# Fitting a minibinder to a Comatulida thioesterase

A surface that mixes small nonpolar side chains with polar loops poses an awkward chemical problem. A binder must fit closely enough to bury the nonpolar groups while replacing the hydrogen bonds that polar groups lose when water is displaced. Here that surface belonged to acyl-coenzyme A thioesterase 13-like from Comatulida, possibly one domain of it, and the binder was a 94-residue miniprotein. All structures, and all judgments of whether binding rose, fell or held, were computed rather than measured.

Target sequence: MAGSKSNATFQAIKQITQHVANTKRYDRVLRNIQVVSAKPGHCVCRLKVDEEHLNMYGTMHGGYISTLIDSVTTFALLSTEAGTAGVSVNLNVSFHKAAKPGDEVTIDGKVMKQGRTLAFTEAQLTNSDGVVLATGQHVKHVGSS

Starting binder: SAEERQRRAREEVLAEIEREGARFGPALGPALEILRAAARELGEPRPGESAAERFARLFERVIERRRSDFESDDVFIQATVLANRIALRIERNQ

A model of the two together, with the target as the first chain:
Amino acid sequence: MAGSKSNATFQAIKQITQHVANTKRYDRVLRNIQVVSAKPGHCVCRLKVDEEHLNMYGTMHGGYISTLIDSVTTFALLSTEAGTAGVSVNLNVSFHKAAKPGDEVTIDGKVMKQGRTLAFTEAQLTNSDGVVLATGQHVKHVGSS
Amino acid sequence: SAEERQRRAREEVLAEIEREGARFGPALGPALEILRAAARELGEPRPGESAAERFARLFERVIERRRSDFESDDVFIQATVLANRIALRIERNQ
Repeated sequence: MAGSKSNATFQAIKQITQHVANTKRYDRVLRNIQVVSAKPGHCVCRLKVDEEHLNMYGTMHGGYISTLIDSVTTFALLSTEAGTAGVSVNLNVSFHKAAKPGDEVTIDGKVMKQGRTLAFTEAQLTNSDGVVLATGQHVKHVGSS
Repeated sequence: SAEERQRRAREEVLAEIEREGARFGPALGPALEILRAAARELGEPRPGESAAERFARLFERVIERRRSDFESDDVFIQATVLANRIALRIERNQ
């Protein structure tokens, strides 16, 4: 096992992702997601668009894109020293361009600000050409209620 | 000295685990016990070992466990999140 903070964080997020993807719970929809990198407050994942991710028009389902943004921003939050998944307060997604079967999408999630009560996170989805497919903001309650 | 450094490393790792325990109470008991058990199983400190190095060995033991070694996936996730939090705190304290 590597001894740096960055490597430990990467292994932690990789293991969490693998575990949630292998349960019977909703997160099993992430079973083909690959964690590319993870460091405190920043998680990058990749996914190949497959038939199970599609809407009735044959493009990547907006609900699934929203799930990716929800999950990867949560992974970014989990990777911080204050590290809690929190509870969603707001999830806002803007859809820019459709993704098609076979496309490889990159989900780049970041913690923008982490206060005592609220964490503000953002994510961007891009295709292999770097074209933005979607963006999102995810505000999470992280304080003791 | 190397002896002082390794003694402090063992003490710091244990103290950080208990700090998380005090913060979250019994709800995370099973996850915290995994970290405590891993700390107990590490054996003797290595010469000159820092707290960060000792905790890295603890963390490796936690993530190398099989899924069946946990009471539930929730316990594994909780233990892994707590371990990462502790690792980051130990590094910052140095």

Most starting contacts came from binder helix 4. Its F76, I77, T80 and V81 lay against a helical patch formed by target A12, Q15, I16, H19, V20 and L78. On either side, binder D74 formed a salt bridge with target R25, and binder R89 and R92 did so with target E81.

Every substitution below was made in the binder. Each variant was built on, and compared with, the best design up to that point, called the parent sequence.

## 1. S50L+E71P

S50L+E71P produced tighter predicted binding than the starting design. Both positions lay in loops, and neither touched the target consistently before or after. Elsewhere, binder E91 gained a hydrogen bond to the backbone of target K5, while binder R67 left target H19. Proline may have stiffened its loop, but the contacts did not explain the gain. Both substitutions were carried forward.

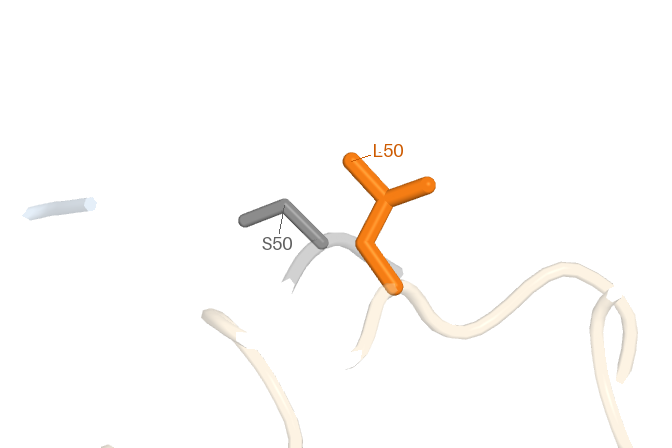
S50L, with no target residue near enough to draw; close-ups show the old side chain in gray, the new one in orange and target residues in blue. Only one of the repeated predictions is pictured each time, with dashes for its possible hydrogen bonds; only those that persist from model to model count as bonds in the text.

## 2. T80P

T80P was predicted to be a far poorer binder than the parent sequence. Binder T80, in helix 4, had rested against target A12 and I16, and the proline variant gave no reliable model of the complex. Proline lacks the amide hydrogen used in helical hydrogen bonding, a cost that this particular parent apparently could not absorb. The variant was dropped.

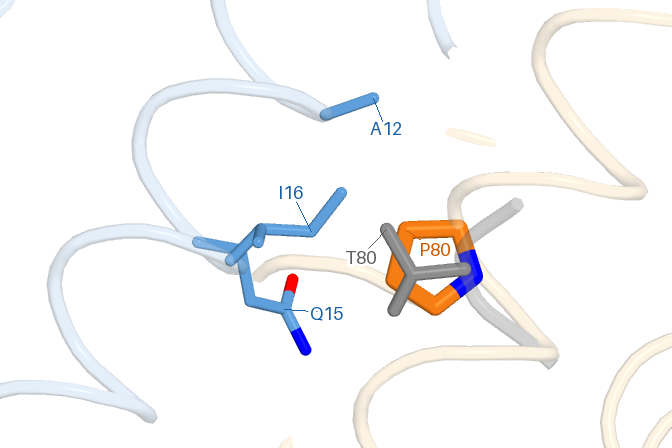
T80P beside target A12, Q15 and I16.

## 3. A52N+D73H

A52N+D73H greatly weakened predicted binding. Binder A52, in helix 3, had made no lasting target contact, while D73, in helix 4, had hydrogen-bonded to target H19. The variant could not be placed on the target with confidence, so neither a disturbed helix 3 nor a poorly fitting histidine could be singled out. Neither substitution was kept.

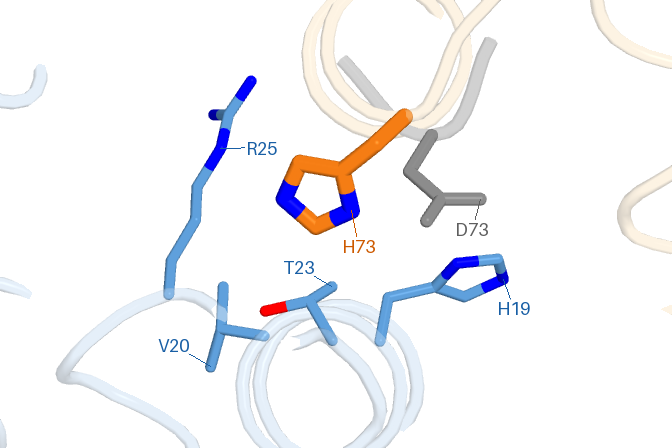
D73H with target H19, V20, T23 and R25.

## 4. E53D+L58K

Computational scoring placed E53D+L58K above the parent sequence. Both positions lay in helix 3, and position 58 stayed clear of the target. Binder E53 had also lacked a stable contact, but D53 nestled against target S6 and N7, hydrogen-bonding to S6 and to the backbone of N7 and A8.

A short carboxylate suits the exposed backbone amides where a helix begins, so D53 plausibly capped the target helix, although its effect was not separated from that of K58. Binder L50 also settled against target K5 and S6, and binder A56 took over from F59 at target A8. The pair entered the parent sequence.

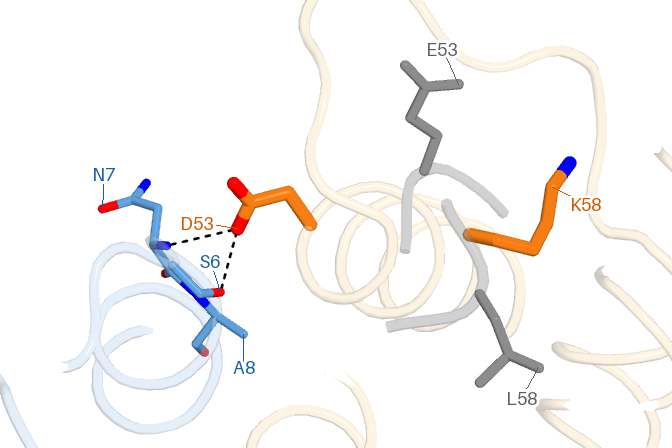
E53D+L58K with target S6, N7 and A8, the old binder superposed on the new pose.

## 5. D53E+I77V

On a quick computational pass, D53E+I77V seemed to hurt binding badly. With an extra methylene, binder E53 bonded to target S4 instead of S6, N7 and A8, and binder L50 lost its contacts. In helix 4, binder I77 had leaned on target I16 and H19, whereas the smaller valine only grazed H19 and V20. Either loss could have mattered, and the parent sequence was retained.

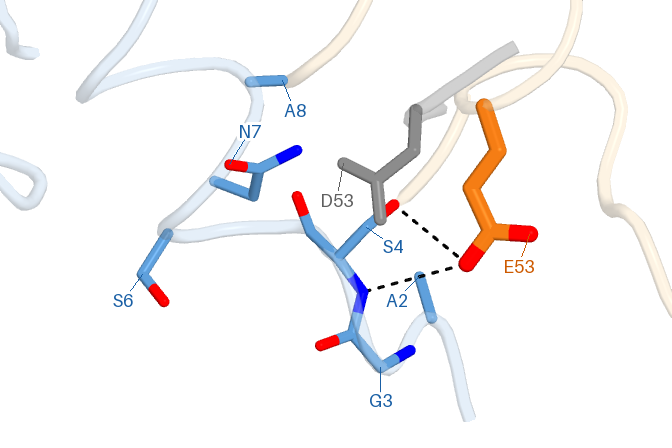
D53E near target S4, S6, N7 and A8.

## 6. I77F

I77F produced far looser predicted binding than the parent sequence. Isoleucine had fitted against target I16 and H19, but phenylalanine yielded no dependable bound structure. A rigid aromatic ring was probably too large, or the wrong shape, for this space. The substitution was discarded.

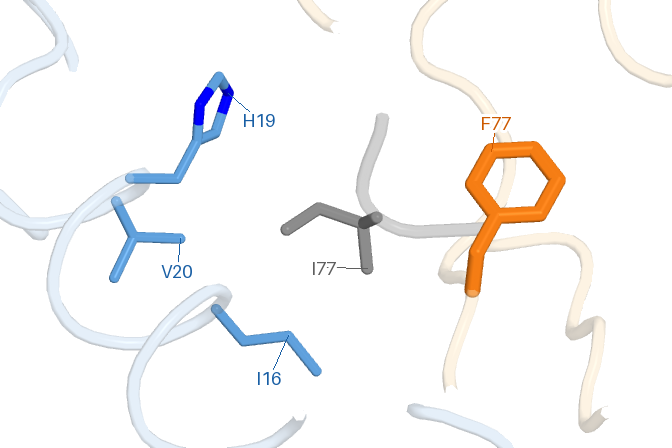
I77F superposed on the parent pose, with target I16, H19 and V20.

## 7. T80P

T80P, in the updated parent sequence, was predicted to be a better binder. Binder P80 kept threonine's contacts with target A12 and I16 and added Q15. Binder R89 also packed against target E81, and the hydrogen bond between binder D73 and target H19 shifted to involve backbone.

The compact, nonpolar ring plausibly suited this shallow patch. The same substitution had fared very poorly in variant 2, and the two parents differed only by E53D+L58K. That pair may have secured a pose in which proline fitted. T80P was carried forward.

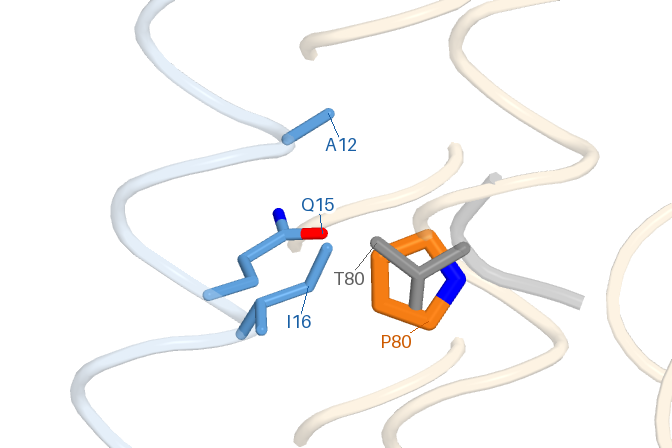
T80P against target A12, Q15 and I16.

## 8. F24Y+A38G

F24Y+A38G weakened predicted binding. Neither binder position, 24 in a loop or 38 in helix 2, engaged the target before or after. Binder E60 and E64 gained hydrogen bonds to target Q15, while binder F59 lost its packing there and R89 its packing on target E81. The effect was presumably indirect, through the binder's own fold. The pair was not kept.

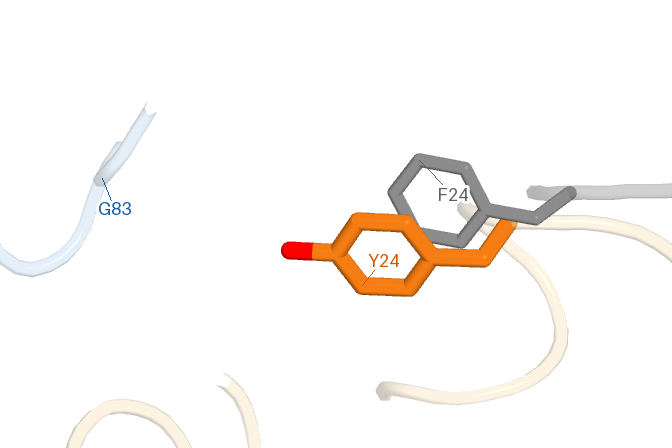
F24Y with target G83.

## 9. D53E+E60Q

Computational scoring put D53E+E60Q far below the parent sequence. Binder E53 gave up aspartate's contacts with target S6, N7 and A8 and merely brushed G3. Binder L50 again left target K5 and S6, and F59 left target Q15. Position 60, in helix 3, only skimmed target Q11 and Q15 in either form. Together with variant 5, this suggested that glutamate was too long for the cap, though it was never tried alone. The parent sequence stood.

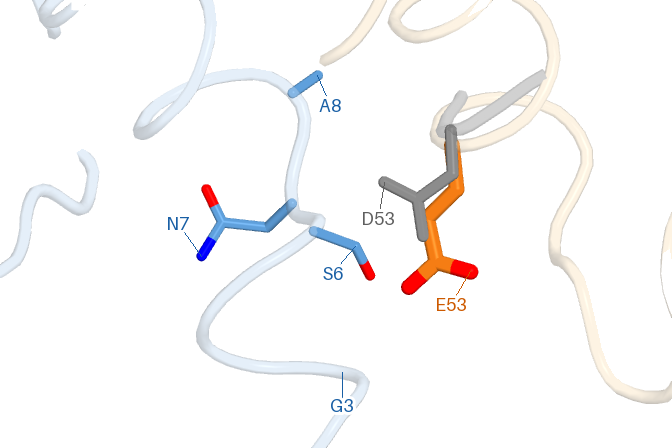
D53E with target G3, S6, N7 and A8.

## 10. P30L

A quick computational pass suggested that P30L hurt binding. This helix 2 position lay off the interface with either side chain. Binder P80 lost its contact with target Q15, and the bond from binder D73 to target H19 no longer involved backbone. These small shifts offered no clear explanation, and P30 was retained.

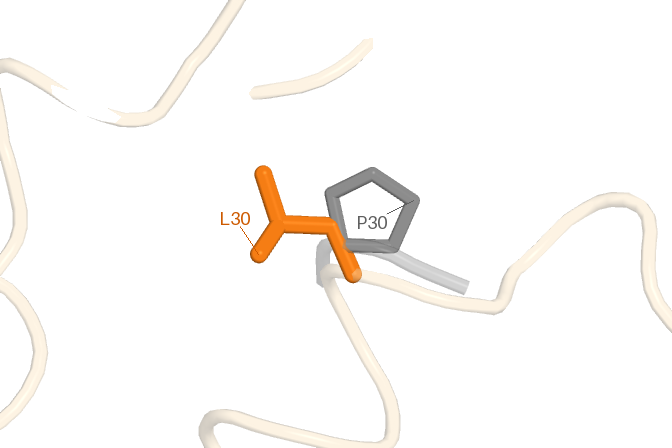
P30L, with no target residue close enough to draw.

## 11. D73M+F76L

D73M+F76L produced predicted binding about equivalent to that of the parent sequence. Binder M73 gave up aspartate's hydrogen bonds to target H19 and T23 and lay against H19 and N22. One turn along helix 4, L76 preserved phenylalanine's packing on target H19 and added a backbone hydrogen bond, while binder I77 lost touch with that histidine. An aromatic ring therefore seemed unnecessary at 76, at least alongside M73. The parent sequence was unchanged.

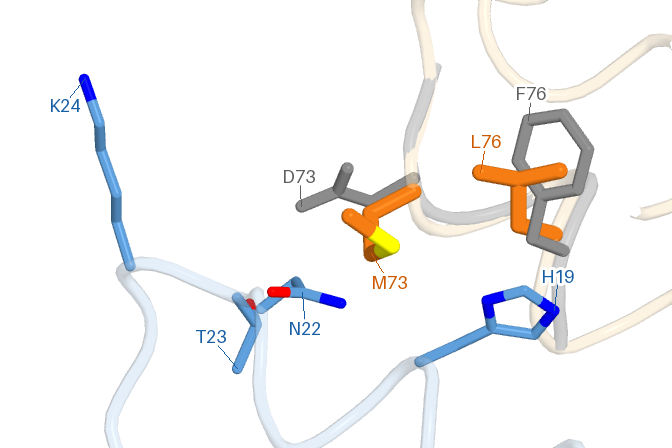
D73M+F76L with target H19, N22, T23 and K24.

## 12. F76H+R85D

F76H+R85D was predicted to be a far poorer binder than the parent sequence. Binder H76 still lay against target H19. Further along helix 4, binder R85 had hydrogen-bonded to the backbone of target G83, whereas D85 bonded to that of A82. Packing was lost between binder V81 and target L78, and between binder R89 and target E81. Placing a negative charge near E81 was a plausible cause, but the more polar ring at 76 may have contributed. Both were dropped.

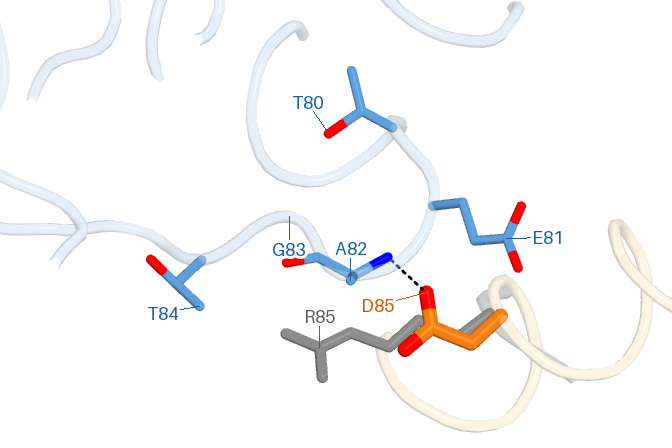
R85D beside the target loop from T80 to T84.

## 13. D53A+R92Y

D53A+R92Y sharply weakened predicted binding, and no trustworthy pose emerged. Alanine removed the binder carboxylate that had bonded to the backbone of target N7 and A8. Tyrosine, near the end of helix 4, removed a charge that had paired with target E81. With both polar anchors changed at once, their shares of the loss were unknown. The variant was set aside.

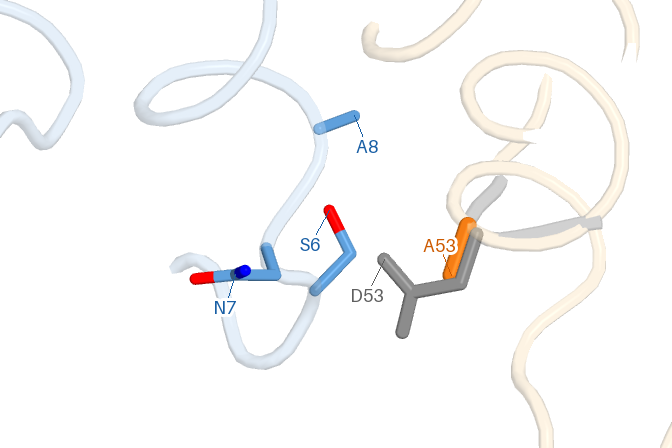
D53A superposed on the parent pose, with target S6, N7 and A8.

## 14. D73Y+E91Q

Computational scoring ranked D73Y+E91Q below the parent sequence. Binder Y73 left target H19, reaching across V20, T23 and R25 to hydrogen-bond with D27. Late in helix 4, binder E91 had bonded to target S4 and the backbone of K5 and S6, but Q91 made only glancing contact with S4 and S6. A neutral amide probably held these groups less well than a carboxylate, although tyrosine's bulk could also have been costly. Neither was kept.

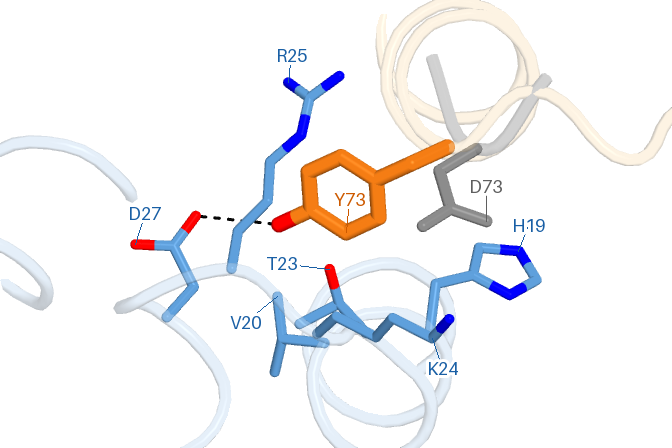
D73Y with target H19, V20, T23, R25 and D27.

## 15. D73P

On a quick computational pass, D73P seemed binding-neutral. Proline lost aspartate's hydrogen bonds to target H19 and T23 and made no steady contact of its own, and binder I77 also came away from H19. Those interactions apparently added little overall, or were offset by proline's good fit at the start of a helix. D73 stayed in the parent sequence.

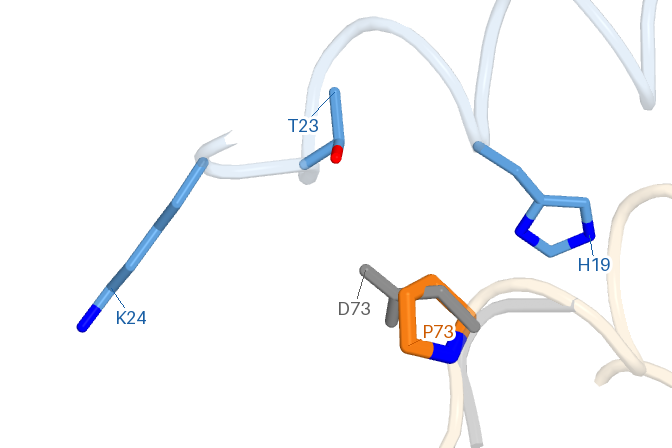
D73P near target H19, T23 and K24.

## 16. A38G

A38G produced looser predicted binding than the parent sequence. Position 38 never engaged the target, yet, as in variant 8, binder F59 left target Q15 while E60 and E64 hydrogen-bonded to it. This substitution alone thus sufficed for a loss. Glycine favors helices less than alanine does and may have loosened helix 2, shifting its neighbors. A38 was retained.

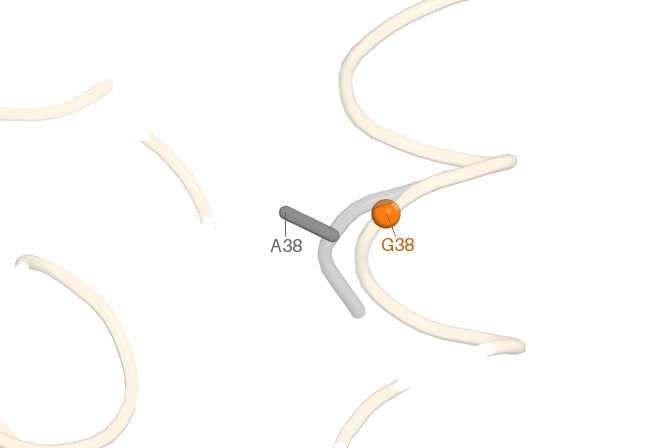
A38G, with no target residue within drawing range.

## 17. R85K+R89K

R85K+R89K was predicted to be a poorer binder than the parent sequence. Binder K85 lay against target E81 and A82, bonding to the backbone of A82 rather than G83. Binder K89 lost both arginine's packing and its salt bridge with target E81. Since charge was conserved, the reach and broad hydrogen-bonding face of arginine probably mattered at one or both positions. The arginines were kept.

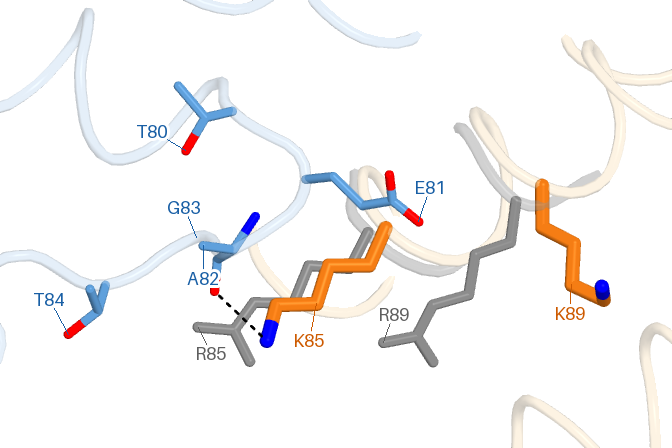
R85K+R89K beside target T80, E81, A82, G83 and T84.

## What this target wants from a binder

Variant 7 was the best overall, carrying S50L+E53D+L58K+E71P+T80P. It was predicted to bind far better than the starting design, with a confidently modelled interface.

Final binder: SAEERQRRAREEVLAEIEREGARFGPALGPALEILRAAARELGEPRPGELAADRFARKFERVIERRRSDFPSDDVFIQAPVLANRIALRIERNQ

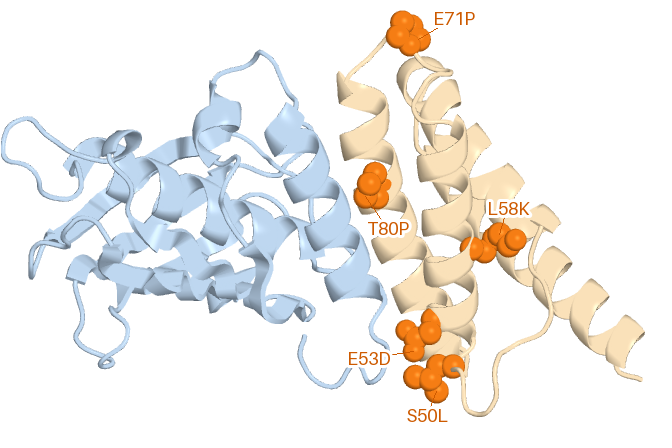
The final complex, with the target in pale blue, the binder in pale orange and side chains that differ from the start as orange spheres.

The predictions favored a compact nonpolar center between polar anchors. At one anchor, they favored aspartate at binder 53 for the backbone of target N7 and A8, supported by binder L50 and E91 at target S4 to S6. At the other, they favored arginines at binder 85, 89 and 92 facing target E81 to G83. These preferences rested on paired substitutions, so each residue's share remained uncertain.

In the center, the predictions favored isoleucine at binder 77 and proline at 80 against target A12, Q15 and I16, the proline only once E53D+L58K was present. Binder 76 accepted phenylalanine or leucine against target H19, and 73 could do without its hydrogen bonds. Binder D74, V81, N84 and L88, facing target R25, L78, T9 and P40 respectively, were part of the interface but were never varied.

The predictions disfavored an aromatic ring at binder 77 and, less conclusively, a longer or nonpolar side chain at 53, an acid at 85 and lysines in place of the arginines. They also favored keeping binder P30 and A38, where substitutions lowered predicted binding without touching the target.